# Fitting a helical minibinder to a DUF2835 protein

This site on a bacterial DUF2835 domain-containing protein mixes aliphatic and aromatic side chains with charged groups and exposed backbone. A binder has to cover the nonpolar surface without leaving the neighbouring polar groups cut off from water and short of partners.

Target sequence: MEMRQIIVDIYISADEYLNVYRGSAKSVSAVSRDGLRVQFPASILQRFVTREGIRGSFVITFDDANKFQSIEQLA

Starting binder, 83 residues: SDEEKDRELEEALEAFAAAVLAGDNSAEGTDRLSEAMDRAVEALARRGDSGEILREFVREHPELTEYVDLLVFFAKRVALAQQ

In silico complex, binder last:
Amino acid sequence: MEMRQIIVDIYISADEYLNVYRGSAKSVSAVSRDGLRVQFPASILQRFVTREGIRGSFVITFDDANKFQSIEQLA
Amino acid sequence: SDEEKDRELEEALEAFAAAVLAGDNSAEGTDRLSEAMDRAVEALARRGDSGEILREFVREHPELTEYVDLLVFFAKRVALAQQ
């Protein structure tokens, strides 16, 4: 099984994150450092959220069927 | 009842603390953490005066130290939305 990784830079306030998380879509859109437009569930960012919101670089891992596997904060 | 709210809050905070301690960044782990945070925020919002209760809980659950301000902020926003 082959894993693929992308890096996204996320800058969302705590209030904006709460609004997205409680909204009907419950998803975040971002552009990876490779220029790929990606959309993923807001919930995968939840453990990184603080009172300052979400501000950082994240490595998202997915398998060769493009199924989400894990997320880590890079910096 | 107030007793039910307190029980639900304690259970939600314990589940959230366990999810934080697990540190599971897989798909299943992120879902558990998200659901546990939702339960905790909702319980805090129904309870009301959440800051003191949460700080007392954190003394026994230091893994939640960095979440205190966030949980209070979210609980207040959720409570306002329910008015």

All structures and affinity changes here are a model's predictions for each variant, not measurements. Each round modifies the incumbent, the best design so far.

## The helix 2 and helix 4 faces

In round 1, M37F is expected to enhance affinity greatly. Binder position 37, in helix 2, rests against target Q46 with either side chain, and the rigid ring may cover that surface better than flexible methionine. Elsewhere, binder N25 meets target R47 and binder D31 hydrogen-bonds to target S43, while binder D38 leaves target Y21. The variant becomes the incumbent.

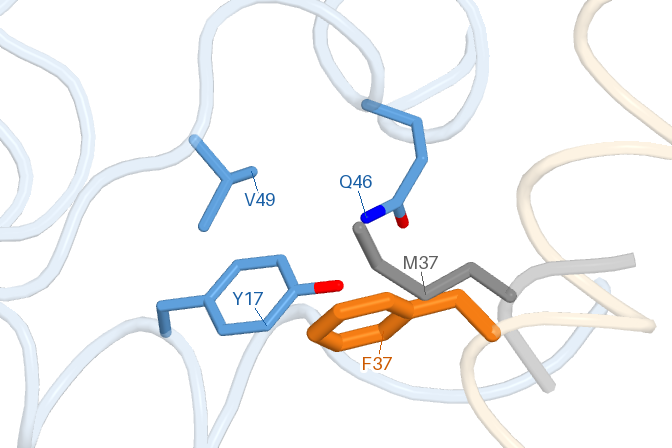
M37F near target Y17, Q46 and V49, with the old side chain in gray, the new one in orange and target residues in blue. These views use one predicted model apiece and draw its polar contacts as dashes; some don't hold up in repeat predictions, and the text doesn't count them.

Round 2 tries F73Y in helix 4, and expected affinity falls sharply. The tyrosine hydrogen-bonds to target D15 and stays against target R51, but loses target A14. The binder's recent N25 and D31 contacts also disappear. These exchanges do not clearly explain so large a drop, and F73 stays.

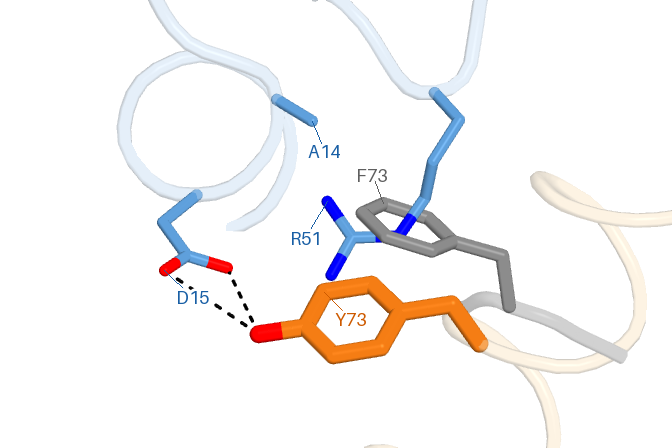
F73Y beside target A14, D15 and R51.

L70G, in round 3, is expected to reduce affinity severely. This helix 4 leucine lies against the target loop of V49, T50 and R51, and without it the binder cannot be placed reliably. Glycine probably costs both nonpolar contact and helix stability.

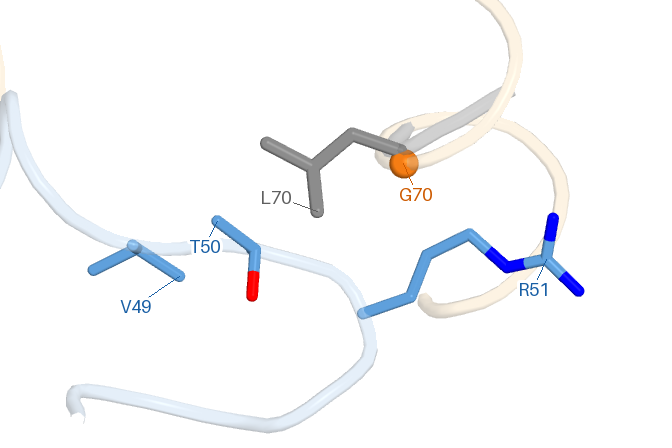
L70G, overlaid on the incumbent's pose, with target V49, T50 and R51.

Round 4 combines A27F/D38P/F73V, with a large expected loss of affinity. Binder position 27 still touches target F68, but V73 retains only target R51. Binder D38 contacts target R22 and hydrogen-bonds to the backbone of target G23, whereas proline merely grazes target Y17 and Y21. Proline may also distort helix 2, though no single change can be blamed.

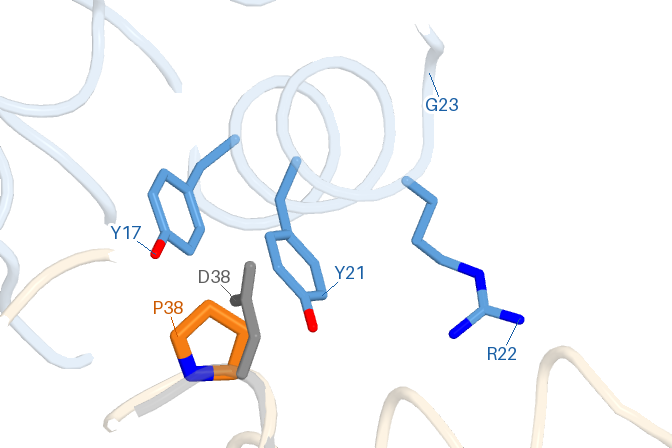
D38P among target Y17, Y21, R22 and G23.

In round 5, R77V is expected to reduce affinity greatly. Binder R77 only brushes target D15 and L18, so lost contacts hardly explain why the variant has no dependable docking. One possibility is that β-branched valine sits poorly in helix 4.

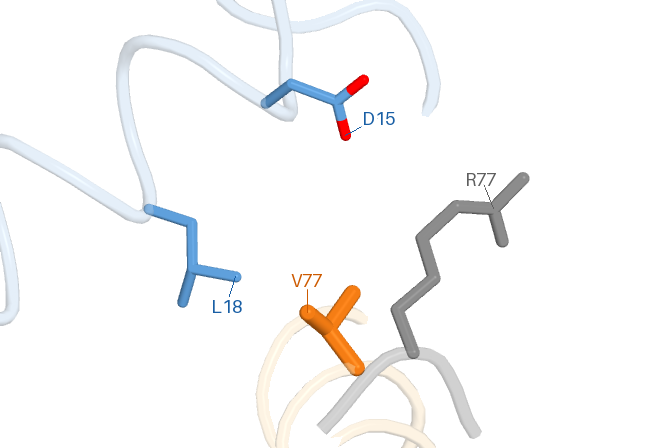
R77V next to target D15 and L18.

## Helix 2 against target Q46 and R47

Round 6 makes D31F/L33M/L70Q, and predicted affinity drops steeply. In the incumbent, D31 hydrogen-bonds to target S43, L33 lies on target Q46 and R47, and L70 covers the adjoining target loop. The variant's placement is too uncertain to show which disturbance matters most.

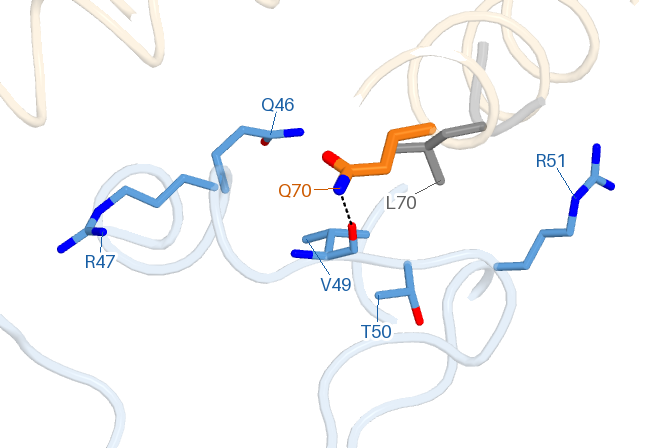
L70Q with target Q46, R47, V49, T50 and R51.

Round 7 takes L33M alone, which is expected to reduce affinity strongly. Replacing the leucine over target Q46 and R47 is enough to leave the binding mode unresolved. Methionine is similarly nonpolar, but its longer, unbranched chain may fit their hydrocarbon stems less well.

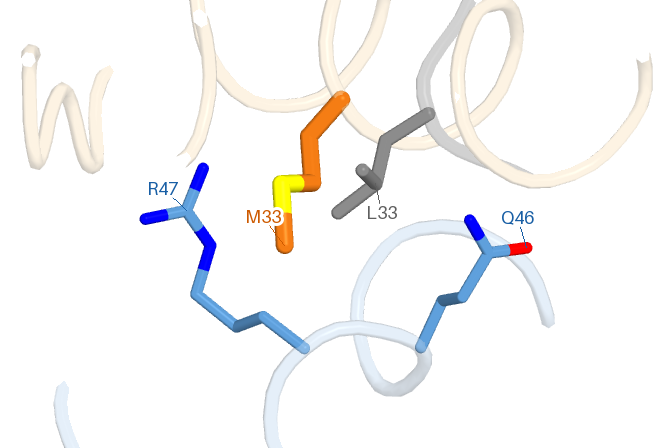
L33M beside target Q46 and R47.

With L33I in round 8, a large reduction in affinity is again expected. No trustworthy arrangement emerges, although isoleucine has leucine's size and simply branches closer to the backbone. Shape therefore seems to matter here beyond hydrophobicity.

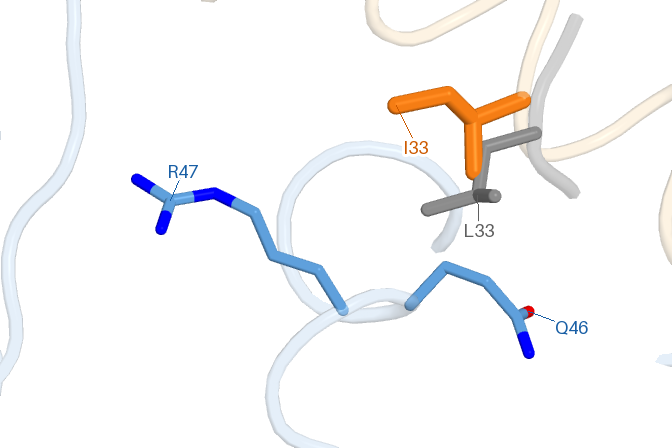
L33I beside target Q46 and R47.

Round 9, L33F/F37M/F73L, is expected to reduce affinity, though less drastically. Binder F33 keeps target R47 but loses target Q46, which the restored M37 still touches. Binder L73 gives up target R51 and only skims target A14 and D15. New backbone hydrogen bonds from binder D24, N25 and A27 apparently do not compensate, and the individual changes cannot be separated. The incumbent still carries only M37F.

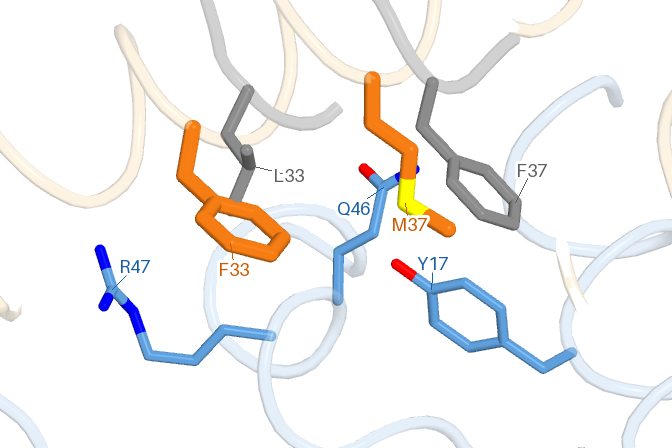
L33F and F37M with target Y17, Q46 and R47.

## The end of helix 1 and the target's loops

In round 10, V20Q is expected to enhance affinity. Binder V20, in helix 1, has no consistent partner, while Q20 hydrogen-bonds to target R47 through its own backbone and reaches that arginine's backbone with its side chain. The binder shifts, so that the backbone of its D24 also engages target R47, and its N25 leaves that residue to bond with the backbone of target I71. Contacts with target S43 are lost. The amide plausibly favors this arrangement by offering a bond that valine cannot. V20Q joins M37F in the incumbent.

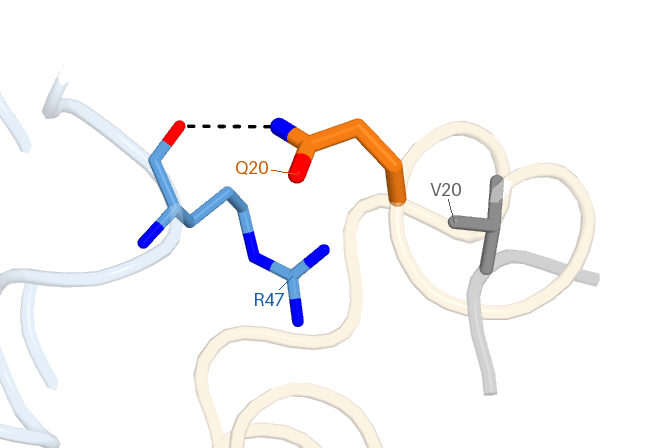
V20Q next to target R47.

Round 11 introduces L70P, which is expected to reduce affinity heavily. The leucine's contact with target V49, T50 and R51 gives way to an ill-defined complex. Like glycine, proline removes the projecting side chain and tends to disrupt a helix, so either effect could be responsible.

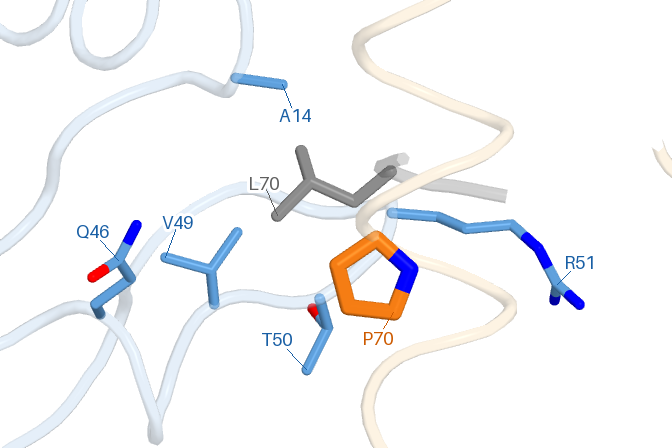
L70P with target A14, Q46, V49, T50 and R51.

For A19V, in round 12, expected affinity is far lower. The backbone of binder A19 hydrogen-bonds to target R47, but valine holds no lasting contact. The binder shifts again, losing bonds made by Q20, D24 and N25 and recovering the one from D31 to target S43. The extra bulk may be incompatible with the arrangement around target R47.

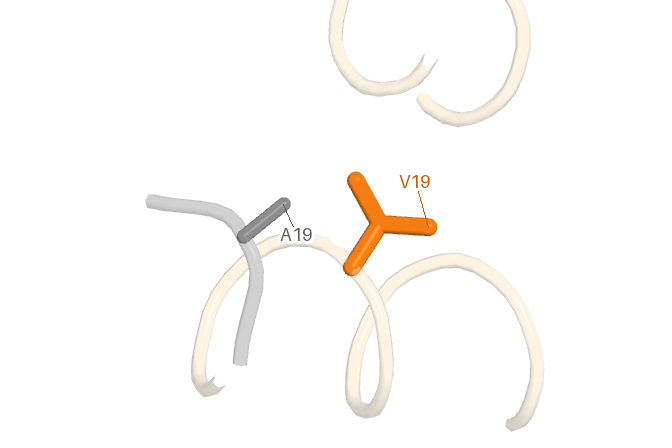
A19V, with no target residue close enough to be drawn.

## Side chains facing target F68, D15 and Y21

Round 13 brings T30V/F73Y/R77A, together expected to enhance affinity. In helix 2, V30 swaps a hydroxyl for a methyl and touches target I44 as well as F68, a sensible match for that nonpolar patch. Binder Y73 loses target A14 but hydrogen-bonds to target D15 and stays against target R51. Binder A77 contacts target L18, as the arginine does.

All three changes enter the incumbent, and none can take sole credit. F73Y makes the same hydrogen bond in round 2 with the opposite outcome, so either its value depends on context or its companions outweigh a cost.

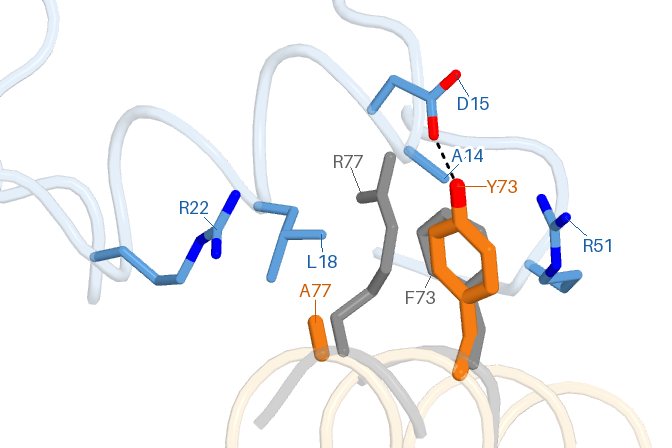
F73Y and R77A with target A14, D15, L18, R22 and R51.

In round 14, F37K is expected to reduce affinity sharply. Binder F37 now spans target Y21 and Q46. Lysine keeps Q46 and hydrogen-bonds to its backbone but abandons Y21, and the backbone bond between binder E66 and target R51 also goes. A flexible, charged chain appears to be a poor substitute for aromatic packing here.

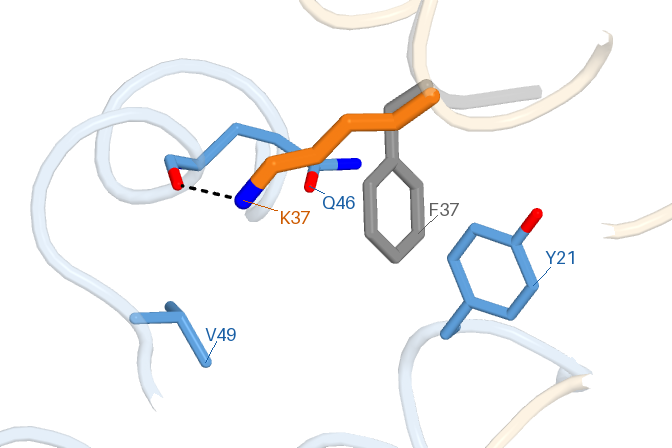
F37K near target Y21, Q46 and V49.

## Around target R47 and R51

G23Y, in round 15, brings a large expected reduction in affinity. Binder G23, in the loop after helix 1, scarcely reaches target R47. Tyrosine lies against that arginine, but the backbones of binder A19 and D24 lose their bonds to it, and the Q20 side chain switches from its backbone to its side chain. Glycine's small size or conformational freedom probably lets the loop present those backbone groups.

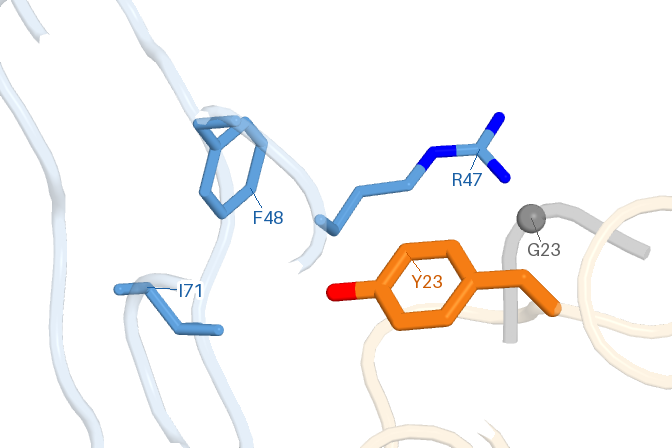
G23Y beside target R47, F48 and I71.

Round 16 tests Y73Q, which is expected to reduce affinity greatly. Glutamine makes only glancing contact with target D15 and L18, losing tyrosine's hydrogen bond to D15 and its contact with target R51. Binder E66 and Y67 also lose contacts with the target loop. Polarity alone seems insufficient without the ring's reach and surface.

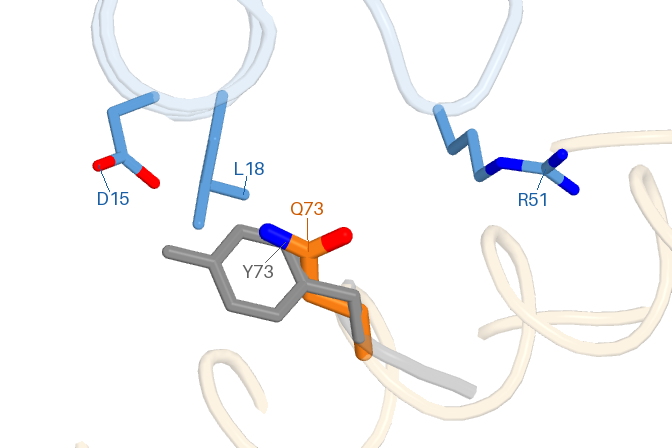
Y73Q with target D15, L18 and R51.

In round 17, Q20F is expected to reduce affinity. Binder F20 keeps its backbone bond to target R47 and leans against it, but cannot replace the amide's bond to the arginine's backbone. That loss may explain the result, along with lost contacts between binder E66 and target R51 and between binder Y73 and target D15. Q20 stays.

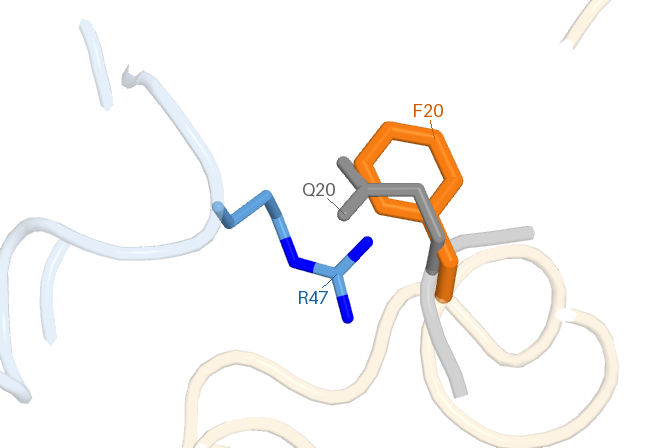
Q20F next to target R47.

## The whole interface

The best design carries V20Q/T30V/M37F/F73Y/R77A. Its interface is confidently modelled, and its expected affinity is far above that of the start.

Final sequence: SDEEKDRELEEALEAFAAAQLAGDNSAEGVDRLSEAFDRAVEALARRGDSGEILREFVREHPELTEYVDLLVYFAKAVALAQQ

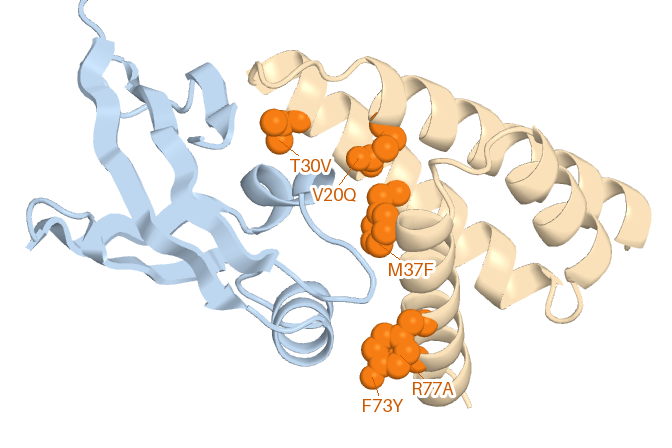
The final complex, with the target in pale blue, the binder in pale orange and side chains that differ from the start as orange spheres.

The predictions favor a hydrogen-bond network around target R47 and I71, supported by binder Q20, D24 and N25, with small residues at 19 and 23. Along helix 2, they favor leucine at 33 over target Q46 and R47, and phenylalanine at 37 against target Y21 and Q46. Along helix 4, they favor leucine at 70 on the target's V49–R51 loop and an aromatic ring at 73. Tyrosine there, facing target D15, improves on phenylalanine only in the combination with V30 and A77. Binder F74 also covers target Y17, L18 and Y21, though no round tests it.

The same predictions argue against added bulk at binder positions 19 and 23, methionine or isoleucine at 33, lysine at 37, helix breakers at 70, glutamine at 73 and valine at 77. A new hydrogen bond or a larger contact has to be weighed against the interactions it displaces.